# Fitting a minibinder to a methyltransferase

The surface this binder covers on its target, a methyltransferase, is a stretch of β-strands bordered by loops. Much of it is hydrophobic, with a few charged side chains along one edge. The 66-residue minibinder meets it mainly through its first helix and third strand. All structures and changes in binding described here come from computation, not experiment.

Target sequence: MKPYSLMARADFYRLKFPNWPAPRADERWLDGMWVLGNNYRGSGLYGAYPPNYLNRIMSMFPDAENVLHLFSGSLPASSKYTRLDTHDADIICNAEQLSQYVKVDQFDLILADPPYSVEDALHYGQPMINRNKVLTECYLVLPSGGYLVWLDQVLPMFRKDEMHLCGLIGIVRSTNHRFRVASMFRRL

Starting binder: MLEELKALMKLLLEILSEVLGIDKKKAKMTMELLSENEDYEEYRYRISDGKKSREFEFMIIKDDEQ

Structure prediction before any mutation:
Amino acid sequence: MKPYSLMARADFYRLKFPNWPAPRADERWLDGMWVLGNNYRGSGLYGAYPPNYLNRIMSMFPDAENVLHLFSGSLPASSKYTRLDTHDADIICNAEQLSQYVKVDQFDLILADPPYSVEDALHYGQPMINRNKVLTECYLVLPSGGYLVWLDQVLPMFRKDEMHLCGLIGIVRSTNHRFRVASMFRRL
Amino acid sequence: MLEELKALMKLLLEILSEVLGIDKKKAKMTMELLSENEDYEEYRYRISDGKKSREFEFMIIKDDEQ
Repeated sequence: MKPYSLMARADFYRLKFPNWPAPRADERWLDGMWVLGNNYRGSGLYGAYPPNYLNRIMSMFPDAENVLHLFSGSLPASSKYTRLDTHDADIICNAEQLSQYVKVDQFDLILADPPYSVEDALHYGQPMINRNKVLTECYLVLPSGGYLVWLDQVLPMFRKDEMHLCGLIGIVRSTNHRFRVASMFRRL
Repeated sequence: MLEELKALMKLLLEILSEVLGIDKKKAKMTMELLSENEDYEEYRYRISDGKKSREFEFMIIKDDEQ
């Protein structure tokens, strides 16, 4: 991961999506708000929605070389990233044990979309995760200056000596009436 | 949509209070229409406690006619 400023990362988004309001950033903080697509039938793509979230997040990280998706779900296989989940993934394990299955520095960007509640976990046939444990596992495997982007309905608990919270993107999906927040962490 | 935006802004206020020092007890939230045409609406959502503020601009596409 290159030592780009948060301002540069917001500019990368702006270059790729010039017609959409960009996140705002200074040296220490980045934030924005996205209303995600209603174009699921028009796209014809698996997953129903245009992949606006991942495209927008990845636009800020053009320098990411090795991307890991935690809780990858129905994300299709690709040479562009590695998927991790308890089933149907490239690495099959519990994310709370990530450091046992992934080498240090193997990935410079981790994207996570965990179950948001006990009820969500039950709908997926999974136990609810310990967010703080997974955050610490991400710290253990990321290089210094690597990033974790965590999609949830809460700010996950994190240790300030492990992660720096450097940004937030507020997200509303117009079609399923759910809000989420993408929390951007830099590994210290 | 409006209820989801309200819920989101409440969460953002909690986080921004911790990170940026916005006073939750004094904070007010407003929404302003910036532009509109047949294709989209652009809004600004603002959280301010009178001393510190954050603004969030976003766009809603109008191509979902019912």

Each step makes substitutions in the parent, the best design so far, and is compared with it.

## Step 1: Positions 12, 19, 54 and 56

Changing binder leucine 12 to isoleucine, valine 19 to leucine, arginine 54 to tyrosine and phenylalanine 56 to tryptophan makes the modelled interaction much weaker. No reliable pose emerges. In the parent, Leu12 only grazes the target, Val19 touches target Trp29, Arg54 pairs with Asp31, and Phe56 lies over Asp31, Gly32 and Met33. Lost charge or added bulk could be responsible.

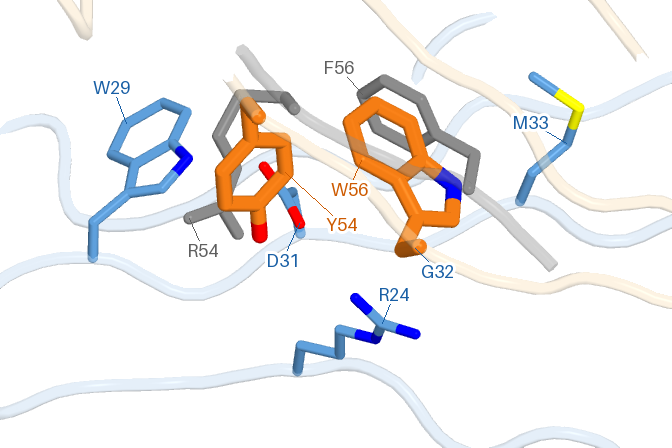
Phenylalanine 56 to tryptophan and arginine 54 to tyrosine, overlaid on the parent's pose near target Asp31 and Met33, with old side chains gray, new ones orange and target residues blue. Dashes in these pictures mark polar contacts in a single prediction; only those that persist from model to model count as bonds in the text.

## Step 2: Position 58

Phenylalanine 58 to leucine is predicted to destabilize the complex severely. The parent's ring, on the third strand, rests against target Met33 and Val35. Leucine is also hydrophobic, yet the binder's placement becomes uncertain, suggesting that the ring's size or flatness matters.

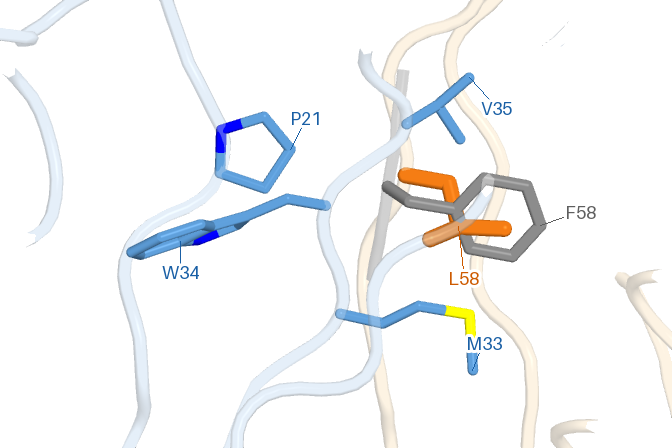
Phenylalanine 58 to leucine, near target Met33 and Val35.

## Step 3: Positions 1, 4, 59 and 64

With methionine 1 to tyrosine, glutamate 4 to histidine, methionine 59 to valine and aspartate 64 to glutamine, the modelled interaction gets far weaker. The parent's Met1 and Glu4 meet the target loop around His177, Met59 covers Trp20 and Pro21, and Asp64 has no lasting partner. Without a dependable pose, the cause stays unclear.

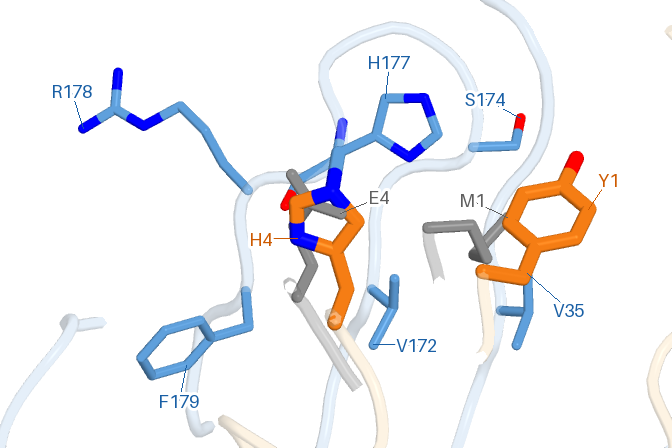
Glutamate 4 to histidine and methionine 1 to tyrosine, near target Val172, His177 and Arg178.

## Step 4: Positions 1, 4, 8 and 57

Methionine 1 to leucine, glutamate 4 to leucine, leucine 8 to isoleucine and glutamate 57 to serine are together predicted to destabilize the complex greatly. No convincing pose remains. Serine cannot reproduce Glu57's salt bridge to target Arg24, and isoleucine's branching may disturb the fit Leu8 has against Met33, Gly170 and Phe179.

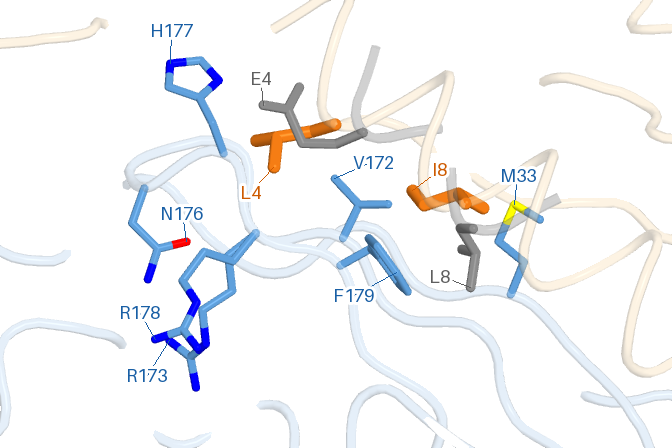
Leucine 8 to isoleucine and glutamate 4 to leucine, overlaid on the parent's pose near target Met33, Arg178 and Phe179.

## Step 5: Position 19

Valine 19 to isoleucine leaves the modelled interaction much weaker. Both side chains reach from the helix to target Trp29, so the contacts do not explain why one extra carbon costs so much.

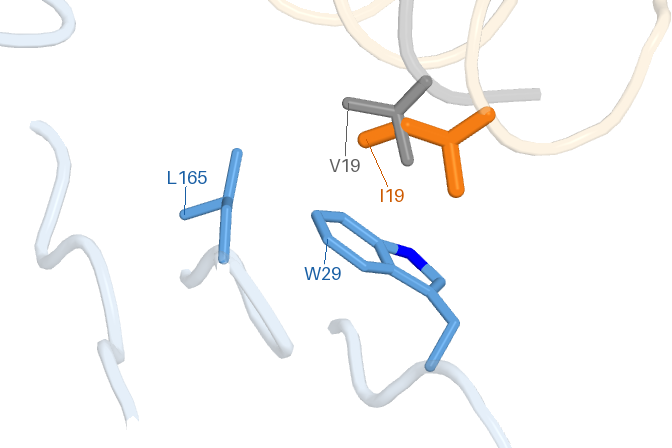
Valine 19 to isoleucine, near target Trp29 and Leu165.

## Step 6: Position 15

A large predicted destabilization follows from isoleucine 15 to glutamate. The parent's isoleucine nestles against target Leu155 and Leu168, whereas the variant finds no clear placement. A carboxylate buried there would give up water without gaining a polar partner, which probably accounts for the loss.

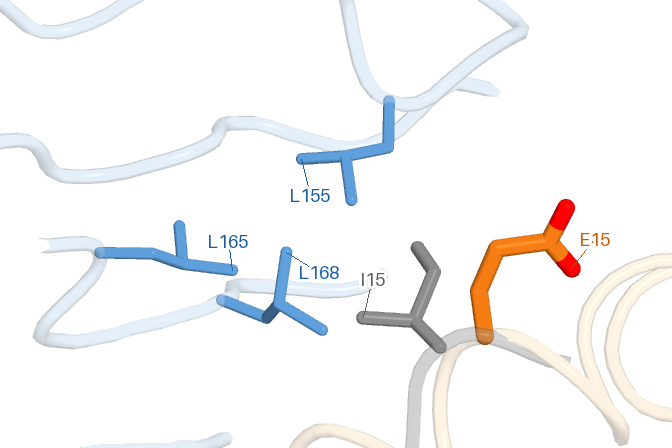
Isoleucine 15 to glutamate, overlaid on the parent's pose near target Leu155 and Leu168.

## Step 7: Positions 20, 57, 59 and 61

Combining leucine 20 to phenylalanine, glutamate 57 to aspartate, methionine 59 to phenylalanine and isoleucine 61 to proline makes the modelled interaction weaker. The new rings keep the old partners, target Trp29 for position 20 and Trp20 and Pro21 for position 59. However, Asp57 only brushes Arg24, Pro61 gives up Trp20, and binder Leu11 loses Phe179. Proline lacks a backbone NH and may distort the strand, though its effect is not isolated.

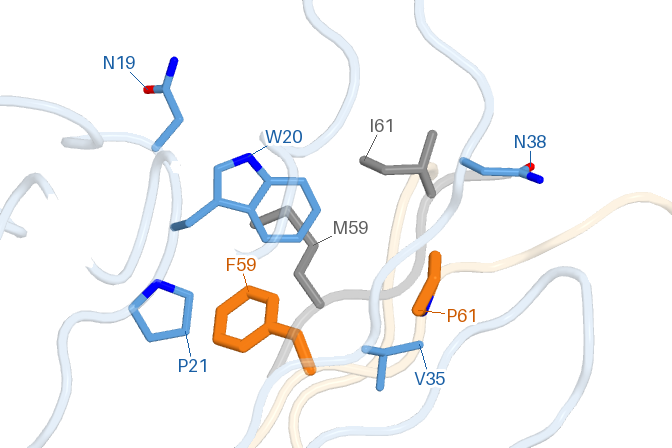
Methionine 59 to phenylalanine and isoleucine 61 to proline, near target Trp20, Pro21 and Val35.

## Step 8: Positions 4, 11, 15 and 42

Glutamate 4 to valine, leucine 11 to arginine, isoleucine 15 to valine and glutamate 42 to isoleucine are predicted to destabilize the complex sharply. The pose becomes unreliable. Arginine brings charge to where Leu11 meets target Val154, Phe179 and Val181, while valine offers Leu155 and Leu168 less surface than Ile15 does. Either could contribute.

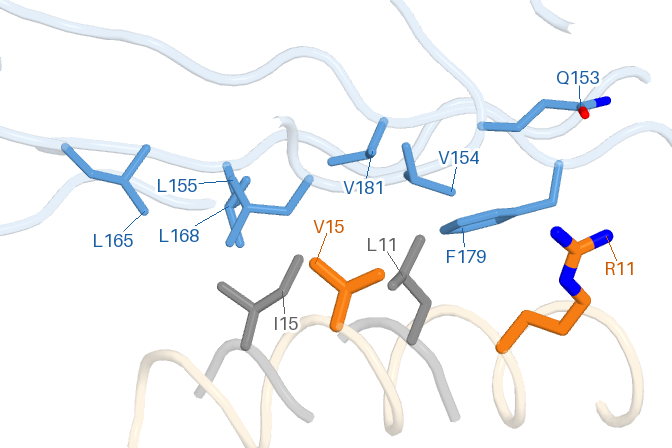
Leucine 11 to arginine and isoleucine 15 to valine, near target Val154, Leu155, Leu168 and Phe179.

## Step 9: Positions 1, 4, 15 and 55

The substitutions methionine 1 to leucine, glutamate 4 to tyrosine, isoleucine 15 to valine and glutamate 55 to glutamine weaken the modelled interaction greatly. They reshape the start of the helix, trim a hydrophobic contact and remove the charge that pairs Glu55 with target Arg24. With no trustworthy pose, these effects cannot be separated.

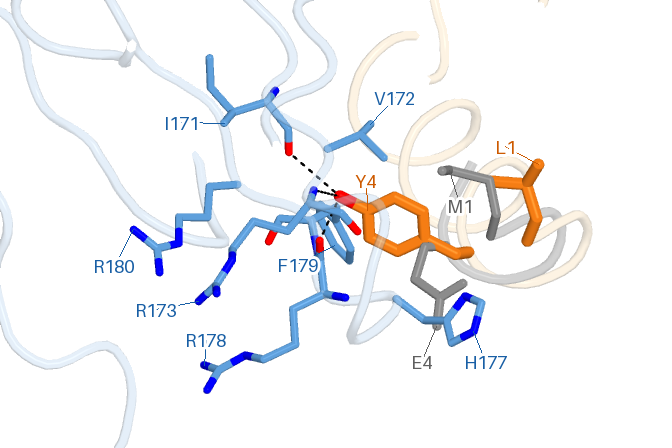
Glutamate 4 to tyrosine and methionine 1 to leucine, near target Val172, His177 and Arg178.

## Step 10: Position 58

When phenylalanine 58 becomes methionine, the modelled interaction gets far weaker. The binder has no well-defined position. Since neither flexible methionine nor branched leucine can stand in, target Met33 and Val35 seem to favor a broad, rigid ring.

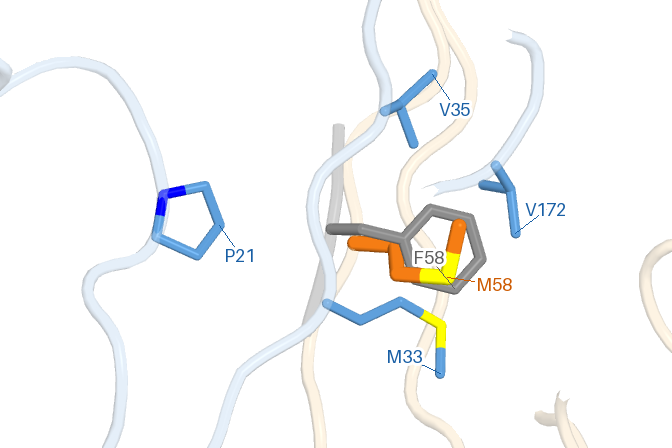
Phenylalanine 58 to methionine, near target Met33 and Val35.

## Step 11: Positions 4, 54, 56 and 57

Changing glutamate 4 to alanine, arginine 54 to glutamate, phenylalanine 56 to tyrosine and glutamate 57 to leucine is predicted to destabilize the complex heavily. Though the pose is unresolved, the chemistry offers clues. Glu54 could repel target Asp31, Leu57 cannot form a salt bridge with Arg24, and alanine has less reach toward His177 and Arg178.

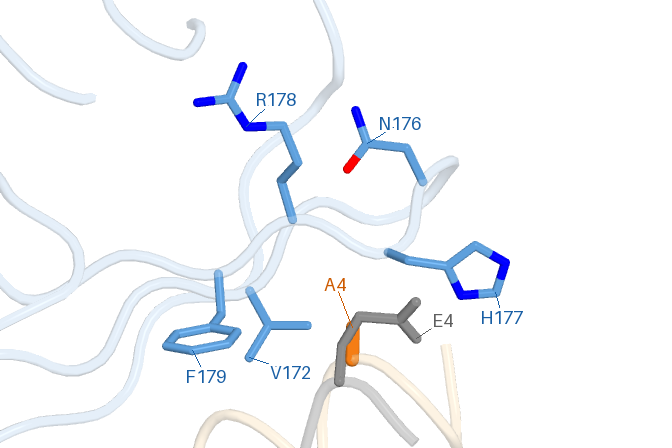
Glutamate 4 to alanine, near target His177 and Arg178.

## Step 12: Positions 54, 55, 56 and 59

Arginine 54 to histidine, glutamate 55 to aspartate, phenylalanine 56 to tyrosine and methionine 59 to phenylalanine give a much weaker modelled interaction. These third-strand substitutions leave no credible pose. Shortening the partners of target Asp31 and Arg24 may break salt bridges, and tyrosine's hydroxyl may fit poorly near Gly32.

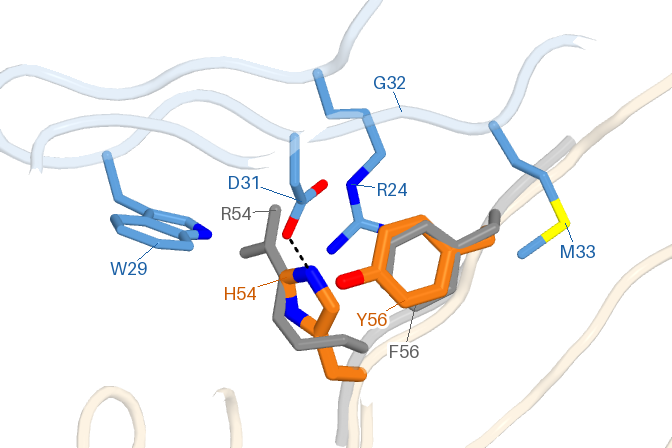
Phenylalanine 56 to tyrosine and arginine 54 to histidine, near target Asp31, Gly32 and Met33.

## Step 13: Position 57

Glutamate 57 to aspartate, on its own, is predicted to stabilize the complex. The shorter acid keeps the salt bridge to target Arg24 and adds contact with Pro21, perhaps a snugger fit. Elsewhere, binder Leu12 settles against Leu168, and Met1 loses its backbone hydrogen bond to His177. The same substitution appears in step 7, where its companions apparently mask the benefit. This variant becomes the parent.

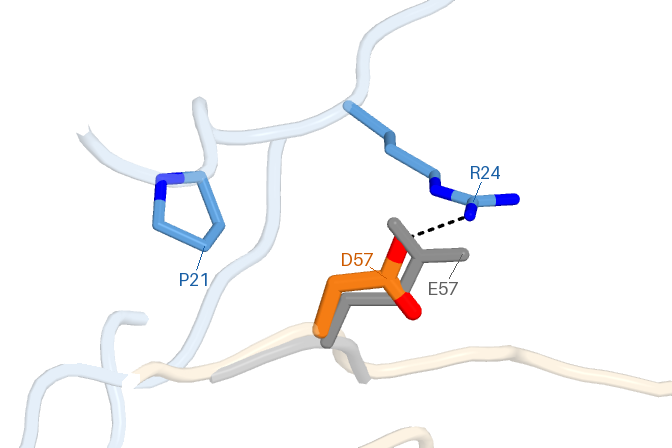
Glutamate 57 to aspartate, near target Pro21 and Arg24.

## Step 14: Positions 5, 12, 20 and 55

With leucine 5 to isoleucine, leucine 12 to phenylalanine, leucine 20 to arginine and glutamate 55 to isoleucine, the modelled interaction gets stronger. Ile5 adds target Met33 to its Val172 contact. Phe12 extends beyond Leu168 to Ile169 and Gly170, where glycine's missing side chain may leave room for a ring. Arg20 stays against Trp29 and gains a salt bridge to Asp26.

Ile55 trades its predecessor's salt bridge with target Arg24 for packing and a backbone hydrogen bond to that residue. Binder Arg54 now bonds to Arg24's backbone too, while Glu4 reaches Val172 and Ile15 reaches Trp29. No single substitution can claim the gain, and all are carried into the new parent.

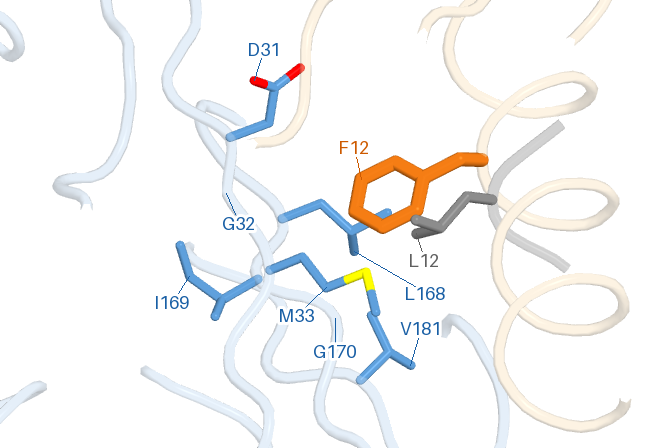
Leucine 12 to phenylalanine, near target Leu168, Ile169 and Gly170.

## Step 15: Position 8

Leucine 8 to glycine is predicted to destabilize the complex. Leucine spans target Met33, Gly170 and Phe179, while glycine scarcely reaches Phe179. Binder Glu4 and Ala7 also lose contacts, although Val19 picks up Leu165. Glycine probably leaves a cavity and loosens the helix, so the parent stays.

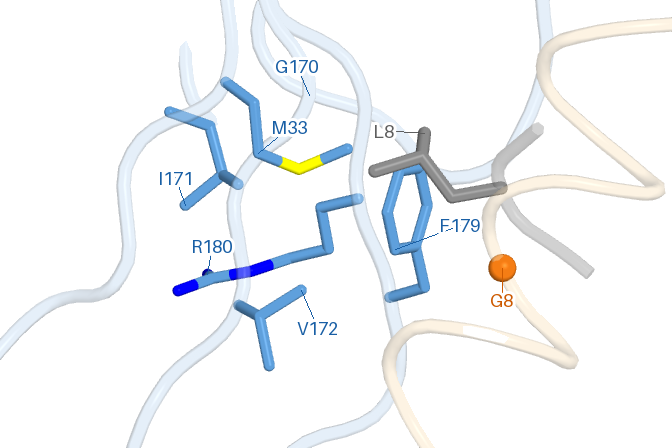
Leucine 8 to glycine, near target Met33, Gly170 and Phe179.

## Step 16: Positions 4, 54, 57 and 65

After glutamate 4 to valine, arginine 54 to serine, aspartate 57 to glutamate and glutamate 65 to aspartate, the modelled interaction is weaker. Val4 gains target Phe179 but loses the hydrogen bond to His177. Ser54 keeps only a hydrogen bond to Asp31, Glu57 leaves Pro21, and binder Ile55 loses its backbone bond to Arg24. Position 65 has no steady partner either way. The lost polar contacts may outweigh the added packing, and the parent is retained.

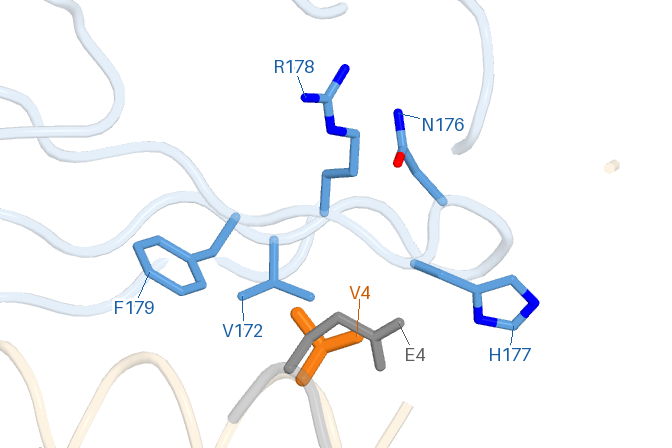
Glutamate 4 to valine, near target His177, Arg178 and Phe179.

## The resulting design

The best design comes from step 14, carrying Ile5, Phe12, Arg20, Ile55 and Asp57. Its modelled interaction is far stronger than the starting binder's, and its interface is predicted with confidence.

Final binder: MLEEIKALMKLFLEILSEVRGIDKKKAKMTMELLSENEDYEEYRYRISDGKKSRIFDFMIIKDDEQ

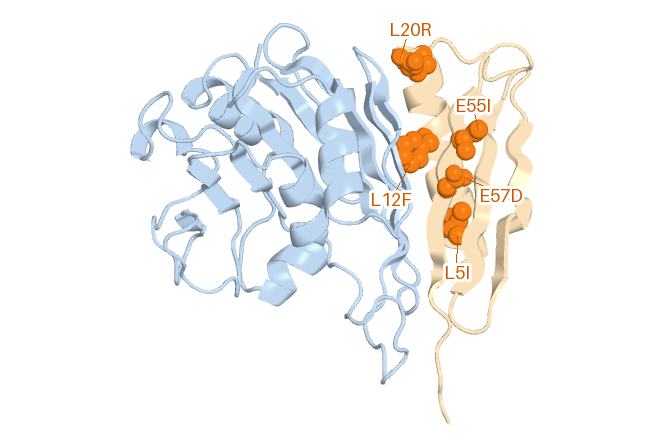
The whole final complex, with the target pale blue, the binder pale orange and side chains that differ from the start as orange spheres.

## What this target wants

The predictions favor a hydrophobic helix face, with binder Leu8 against target Met33 and Phe179, Ile15 against Leu155 and Leu168, and Val19 on Trp29. On the third strand, they favor Phe58 over Met33 and Val35, and the short acid Asp57 beside Arg24. Single substitutions support each of these choices.

Evidence from grouped substitutions is less direct. It favors keeping Glu4 near target His177, Leu11 on Phe179, Arg54 paired with Asp31 and Phe56 over Gly32, and adding Ile5, Phe12, Arg20 and Ile55 together.

The predictions argue against an acid at position 15, glycine at 8, and leucine or methionine at 58. Even isoleucine at 19 is disfavored, so hydrophobic character alone appears insufficient: the side chain's shape must also suit its place.